Designing a minibinder against an Azospirillum flagellar protein

The site on this Azospirillum flagellar protein poses a problem of mixed chemistry. Hydrophobic side chains lie among acidic and basic ones, so a binder has to cover greasy surface while finding partners for any charges it screens from water.

Target sequence: MPLKFVLRPNEKVIINGAVIGAGDRPGSFFLYNTANFLRGREVLKEEQIDCIEKKLYFVIQLVYIFPEDTELNLQRFSSILEETRAARPDAVKALGEIEQLVIARNYYRALKICRKMFKGGVEVPDDAVSAESES

Starting minibinder, 94 residues: SDLRFVVVLVLNVPVLVGEDISTEEDRDLAVSLTAGKLGISSELLRDGLERAYRRGKRFLVALSNVRTGRAKFYPFSSEEDAERAAERLRRRLQ

Modelled complex:
Amino acid sequence: MPLKFVLRPNEKVIINGAVIGAGDRPGSFFLYNTANFLRGREVLKEEQIDCIEKKLYFVIQLVYIFPEDTELNLQRFSSILEETRAARPDAVKALGEIEQLVIARNYYRALKICRKMFKGGVEVPDDAVSAESES
Amino acid sequence: SDLRFVVVLVLNVPVLVGEDISTEEDRDLAVSLTAGKLGISSELLRDGLERAYRRGKRFLVALSNVRTGRAKFYPFSSEEDAERAAERLRRRLQ
């Protein structure tokens, strides 16, 4: 079943690293094949990184949206995960969950868990993206 | 150092500086994702792009190390020349 999504003016989606936007009019689209899909509001920008949790989110985001660079970005992830464990010993359960999801290649779900560990920088409507990408 | 942390990309300068893009937010997203792929700050990438743009260069080969956050930028007038230079750099890194 294809994924249907709507882009309002000035909204963006990222599909396999490509940034796609609507012009001055809203558009309805169907995604007929599996792809690594993020809404622009779910993207953390590099200049927004001000804590280790955002740094972790950012690298998971890179693994997810740039599948051609998975090996490199997973090594970056491993390094940052260890930094995060050292900085947040209180978060061992959440970090373990993130690690298991990344190992299982469930990057979008890892992003959702990681998003709960920080405030600001990323807008994620309650389950709207999960409902569209639910399986 | 470990050469597997080196990234070589050919960048379209007018597109990334937003020559034809109507909003700063659109430019910011594309730059941020490109900087992330290179493992460098958005500020460093913007500086390289703006310098190339001011010189009238349409393409920029970025050579970066994702571990150090450092990059070198090589400006070109044509995509063909930029792609050739990028391929030459990639061979040196094998």

All structures and shifts in binding described here are computed, and none has been checked by experiment.

At the start, the binder leans mainly on helix 2. Its L29 lies against target K12, V19 and V43, its L33 meets target I65, and its K37 pairs with target E68 and D69. From helix 3, binder S42 hydrogen-bonds to target E46 and E47. Each mutant alters the running best, initially this starting binder.

We begin with V7Q, on strand 1. Judged against the start, its predicted hold on the target is firmer. The valine only grazes target L72, whereas glutamine rests against it and hydrogen-bonds to target D69. Binder L33 also gains contact with target V43. The longer, polar side chain seems to suit a spot where an acid adjoins a leucine. V7Q is carried forward.

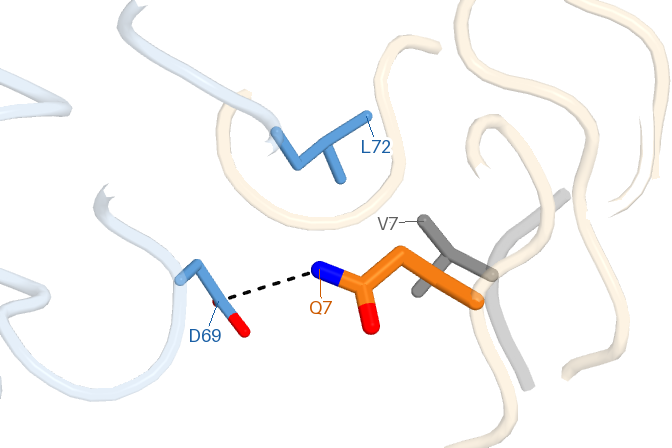
V7Q beside target D69 and L72, with the old side chain gray, the new one orange and target residues blue. In every panel, a dashed line is a polar contact in that particular model; only those that persist from model to model count as bonds in the text.

Q7Y changes the same position. In the modelled complex, it binds less favorably than the running best. Tyrosine keeps the hydrogen bond to target D69 and lies against both D69 and L72, so the local contacts do not explain the decline. Binder L33 loses target V43, perhaps because the ring shifts how the binder sits. Glutamine stays.

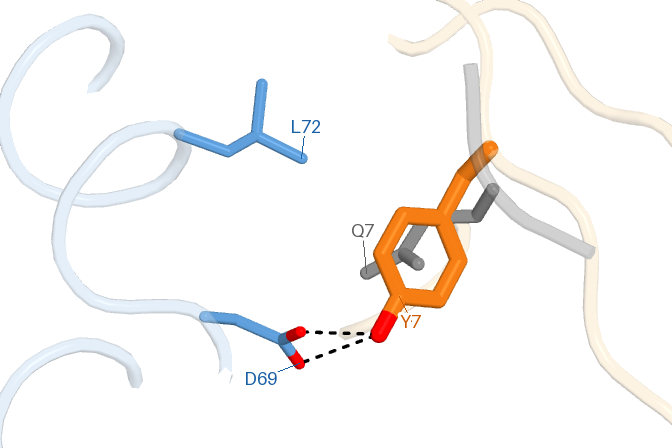
Q7Y with target D69 and L72.

For K37R/E43R, predicted affinity improves on the running best. Arginine at binder position 37 does what lysine did, resting on target F66 and forming salt bridges with target E68 and D69. Binder position 43, in helix 3, has no lasting contact either way. Elsewhere, binder S32 gains a hydrogen bond to target E47, and binder L33 trades target I14 for F66. The broad guanidinium may engage the two acids better, but neither change is tested alone. Both are kept.

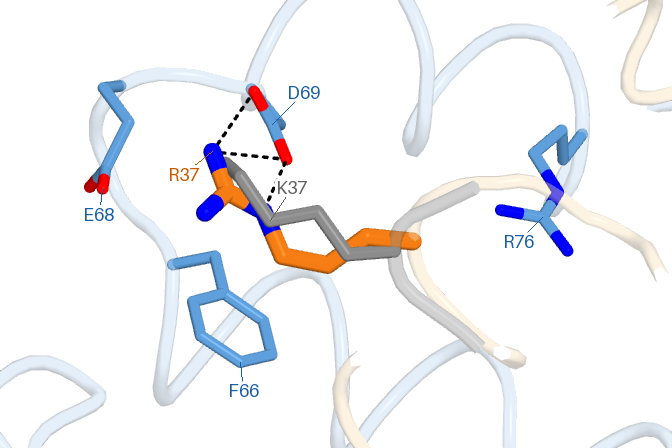
K37R with target F66, E68, D69 and R76.

With F5D/V17F, the computed hold is neither clearly firmer nor looser. The loop phenylalanine lay against target Q75, and the aspartate merely brushes target L72. Binder position 17, in helix 1, stays out of steady contact. Helix 2 loses some contacts and gains others, including a salt bridge from its D28 to target K45, so the effects may cancel. Neither change is kept.

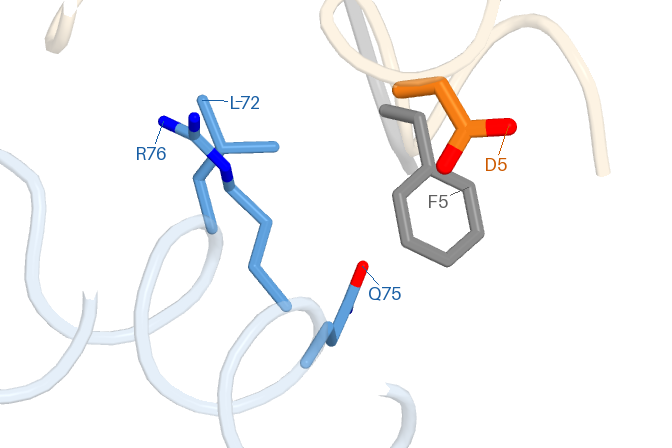
F5D with target L72, Q75 and R76.

L33Q/R37E is modelled to bind far less favorably than the running best. No reliable placement of the binder emerges, so we can reason only from the old contacts. An amide replaces the leucine that covered target I65 and F66, and an acid replaces the arginine that paired with target E68 and D69. Either could be costly, and the pair is dropped.

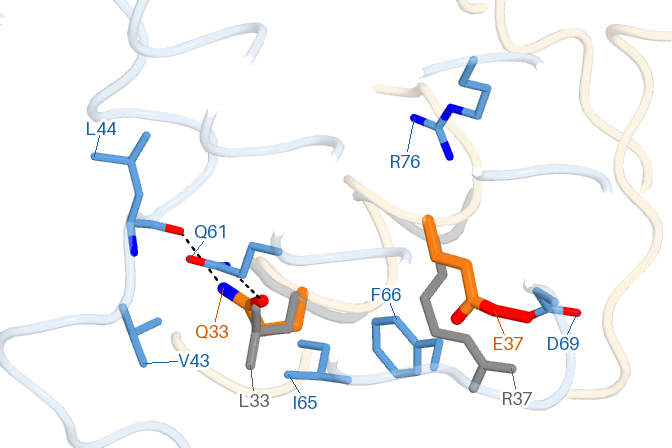
L33Q/R37E with nearby target residues, including V43, I65, F66 and D69.

For V6W, on strand 1, predicted affinity shows no real departure from the running best. Valine makes no steady contact, and even tryptophan only skims target L72. The extra bulk apparently finds little to cover, and valine stays.

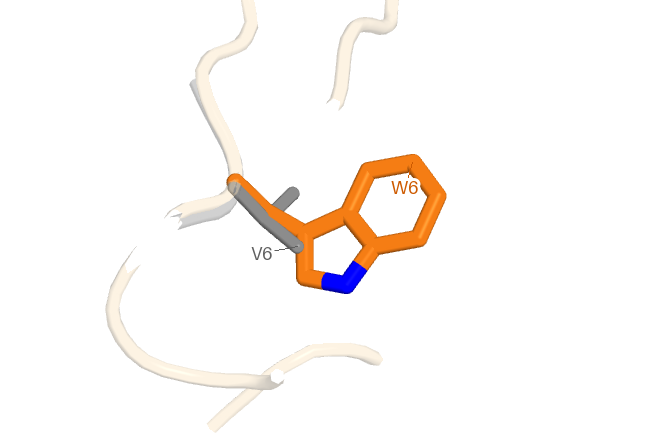
V6W, with no target residue close enough to show.

G48A/V66R has a much looser predicted hold than the running best. Binder position 48, in helix 3, makes no lasting contact before or after. In the binder's loop, R66 lies against target L72 and R76 as valine did, but brings a positive charge close to that target arginine. Binder L33 also loses target F66. Repulsion is a plausible cause, though the alanine could disturb the binder's own packing. Both changes are discarded.

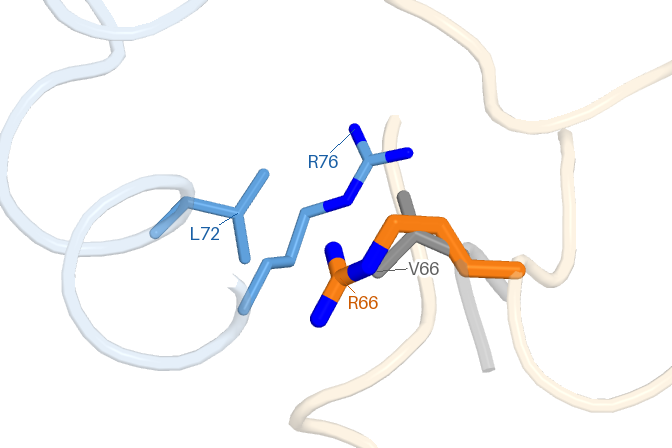
V66R with target L72 and R76.

In the modelled complex, Q7Y/G36W binds far less favorably. This time the tyrosine lacks the hydrogen bond to target D69. Binder G36, in helix 2, used its backbone to hydrogen-bond to target R76. Tryptophan gives that up, spreads across target V43, K45, E46 and F58, and bonds to E46, while binder S32 loses its contacts with target K45 and the E46 backbone. The ring seems to displace useful interactions, although Q7Y may share the blame. Neither is kept.

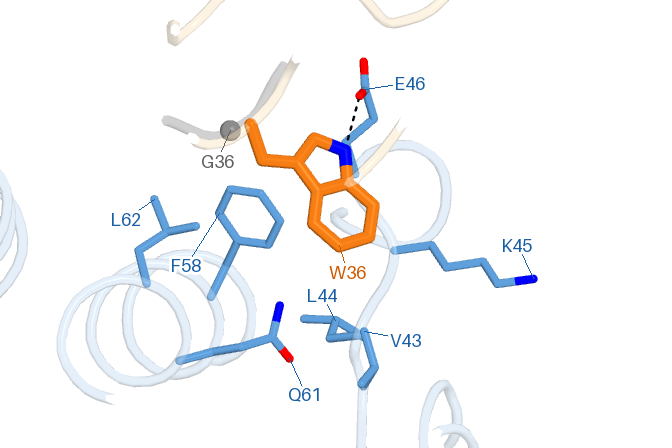
G36W with surrounding target residues, including V43, K45, E46 and F58.

L60V/R92A improves predicted affinity over the running best. The positions lie in strand 2 and helix 4, and neither touches the target steadily, so direct contacts offer no explanation. Helix 2 does adjust: binder D28 gains a salt bridge to target K45 and binder L29 reaches target I14, while binder D26 lets go of target K12 and binder S32 of target E47. The effect may be indirect and cannot be assigned to either change. Both are carried forward.

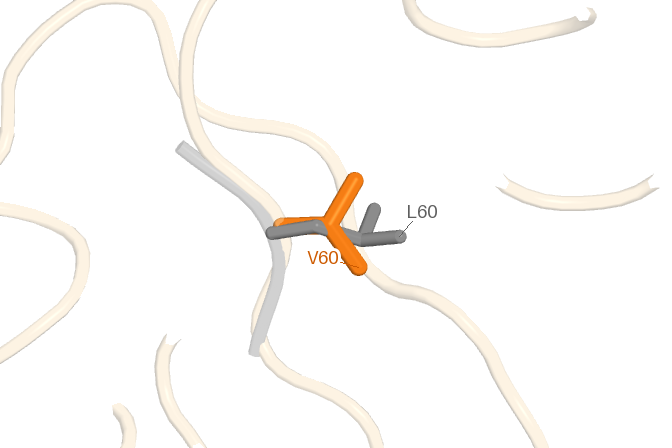
L60V, with no target residue close enough to show.

Judged against this new running best, L29N/S42N has a much looser computed hold. Binder L29 spanned target K12, I14, V19, V43 and K45, and asparagine replaces all that with a hydrogen bond to K45. At binder position 42, asparagine keeps the bond to target E47 but loses those to target E46. Both losses probably matter, and the mutant is set aside.

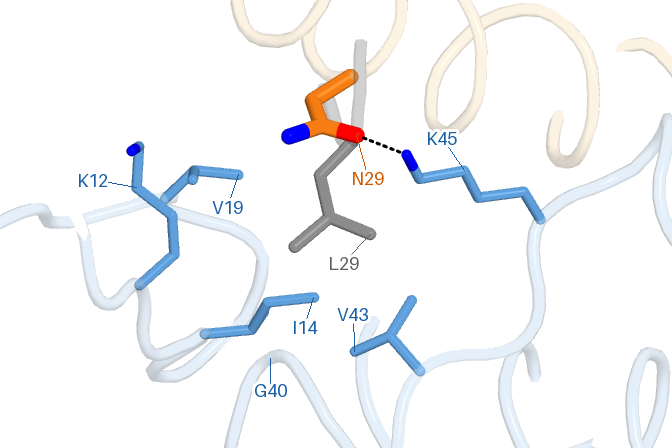
L29N with target K12, I14, V19, G40, V43 and K45.

R4F/A30F is modelled to bind less favorably. Binder position 4, in a loop, only grazes target L72 and Q75 with either side chain, and binder F30 meets target V19 just as alanine did. The rings find no new partners, while binder D28 loses target K45 and binder L29 loses target I14. Added bulk may nudge helix 2 aside. Neither change stays.

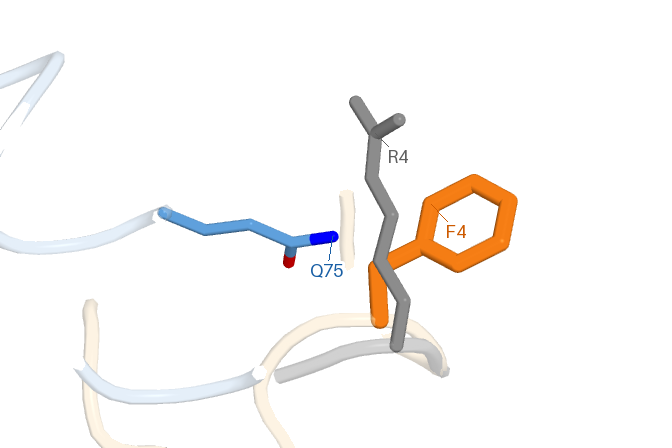
R4F with target Q75.

For L33F/R37Y, predicted affinity declines steeply. The complex is too uncertain to read new contacts from it. Leucine fitted against target V43, I65 and F66, where a rigid ring may not, and tyrosine cannot reproduce arginine's salt bridges to target E68 and D69. The running best stands.

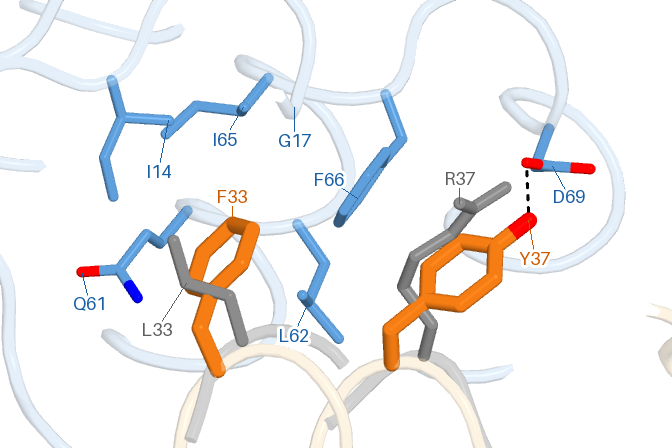
L33F/R37Y with nearby target residues, including I14, I65, F66 and D69.

Q7N/G36A has a looser predicted hold. Asparagine retains the contacts with target D69 and L72, and alanine keeps the backbone bond to target R76 while adding contact with target F58, so nothing local explains the result. Binder D28, L29 and S32 all stop packing against target K45, which suggests that the shorter amide or the added methyl reseats helix 2. The pair is dropped.

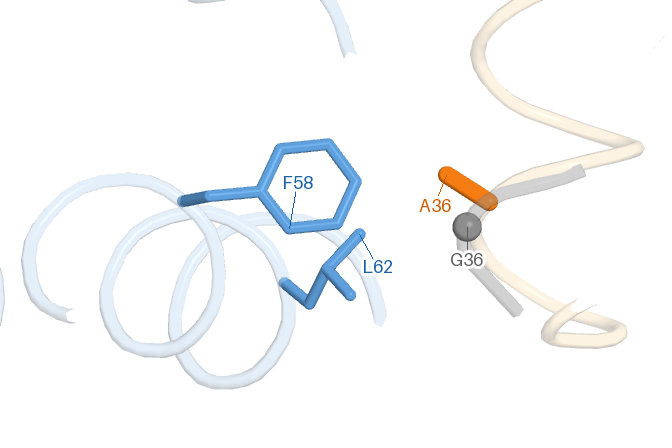
G36A with target F58 and L62.

S42N alone binds less favorably in the modelled complex. Serine hydrogen-bonds to target E46 through both backbone and side chain, and also to target E47, whereas asparagine holds only E47. The small hydroxyl appears to fit these acids better, and it stays. Since L29N/S42N fares much worse on the same background, L29N probably carries a cost of its own.

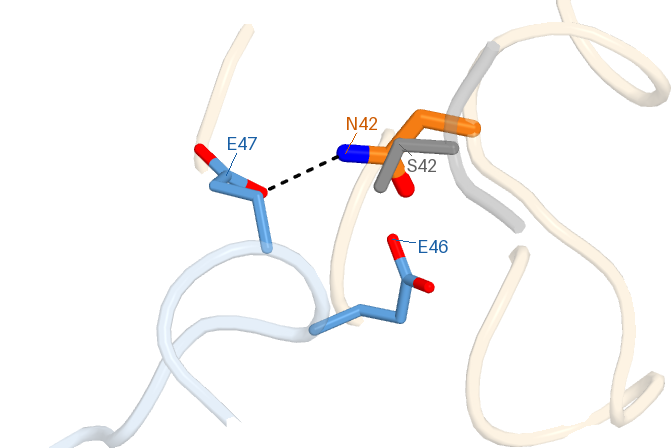
S42N with target E46 and E47.

With R4P/D26P, predicted affinity falls below the running best. Binder position 4 remains at the fringe, while proline at 26 sits more closely against target K12 than aspartate did. Binder D28 moves away from the like charge of target E47 but loses its salt bridge to target K45. Proline's constrained backbone may alter this part of helix 2. Neither change is kept.

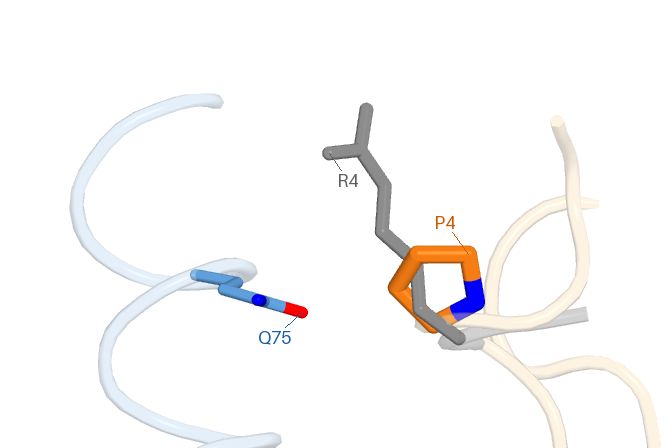
R4P with target Q75.

The computed hold of L29Q/S41K is looser than that of the running best. In the binder's loop, lysine forms a salt bridge with target E46, which serine hardly reached. Glutamine, however, only skims the patch around target I14, V19 and V43 that leucine covered, and binder D28 loses target K45. The new ion pair apparently cannot repay these losses, and both changes are dropped.

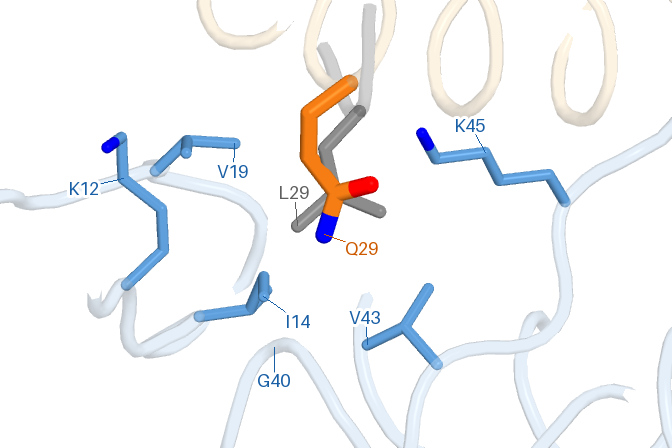
L29Q with target K12, I14, V19, G40, V43 and K45.

Q7F is modelled to bind far less favorably. Phenylalanine lies against target D69 and L72 but cannot supply glutamine's hydrogen bond. Binder L29 also loses target I14 and V19, and binder L33 loses target F66. Covering an acid without offering it a partner is a likely penalty, so glutamine stays.

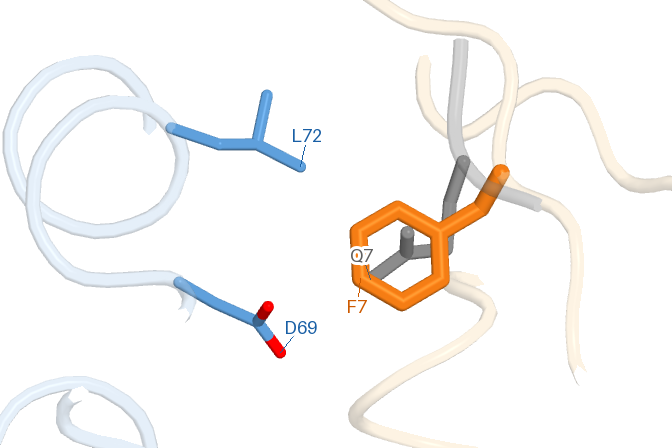
Q7F with target D69 and L72.

The best design overall is V7Q/K37R/E43R/L60V/R92A. It is predicted to bind far better than the start, and its interface is modelled with confidence.

Final sequence: SDLRFVQVLVLNVPVLVGEDISTEEDRDLAVSLTAGRLGISSRLLRDGLERAYRRGKRFVVALSNVRTGRAKFYPFSSEEDAERAAERLRRALQ

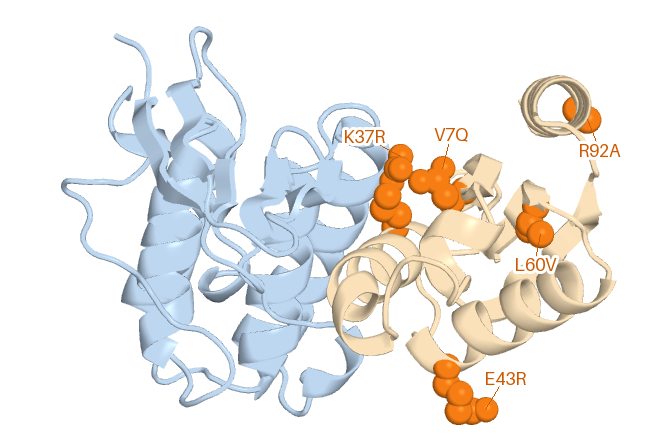
The final complex, with the target pale blue, the binder pale orange and side chains that differ from the start as orange spheres.

The predictions favor a binder whose helix 2 lays aliphatic side chains on the target's hydrophobic surface, with L29 over target I14, V19 and V43, and L33 against target V43, I65 and F66. Around them they favor well-fitted polar groups: glutamine at binder position 7 for target D69 and L72, serine at 42 for target E46 and E47, and a positive side chain at 37 for target E68 and D69. Binder G36 and V66 seem best left small and uncharged beside target R76. The evidence is cleanest at binder positions 7 and 42, since the others change only in pairs.

The same predictions argue against aromatic rings at binder position 7, polar replacements for the two leucines, added bulk along the contact face of helix 2, and placing new like charges against target E68, D69 or R76. An added contact is a poor guide by itself, because several mutants gain one while loosening the modelled fit elsewhere.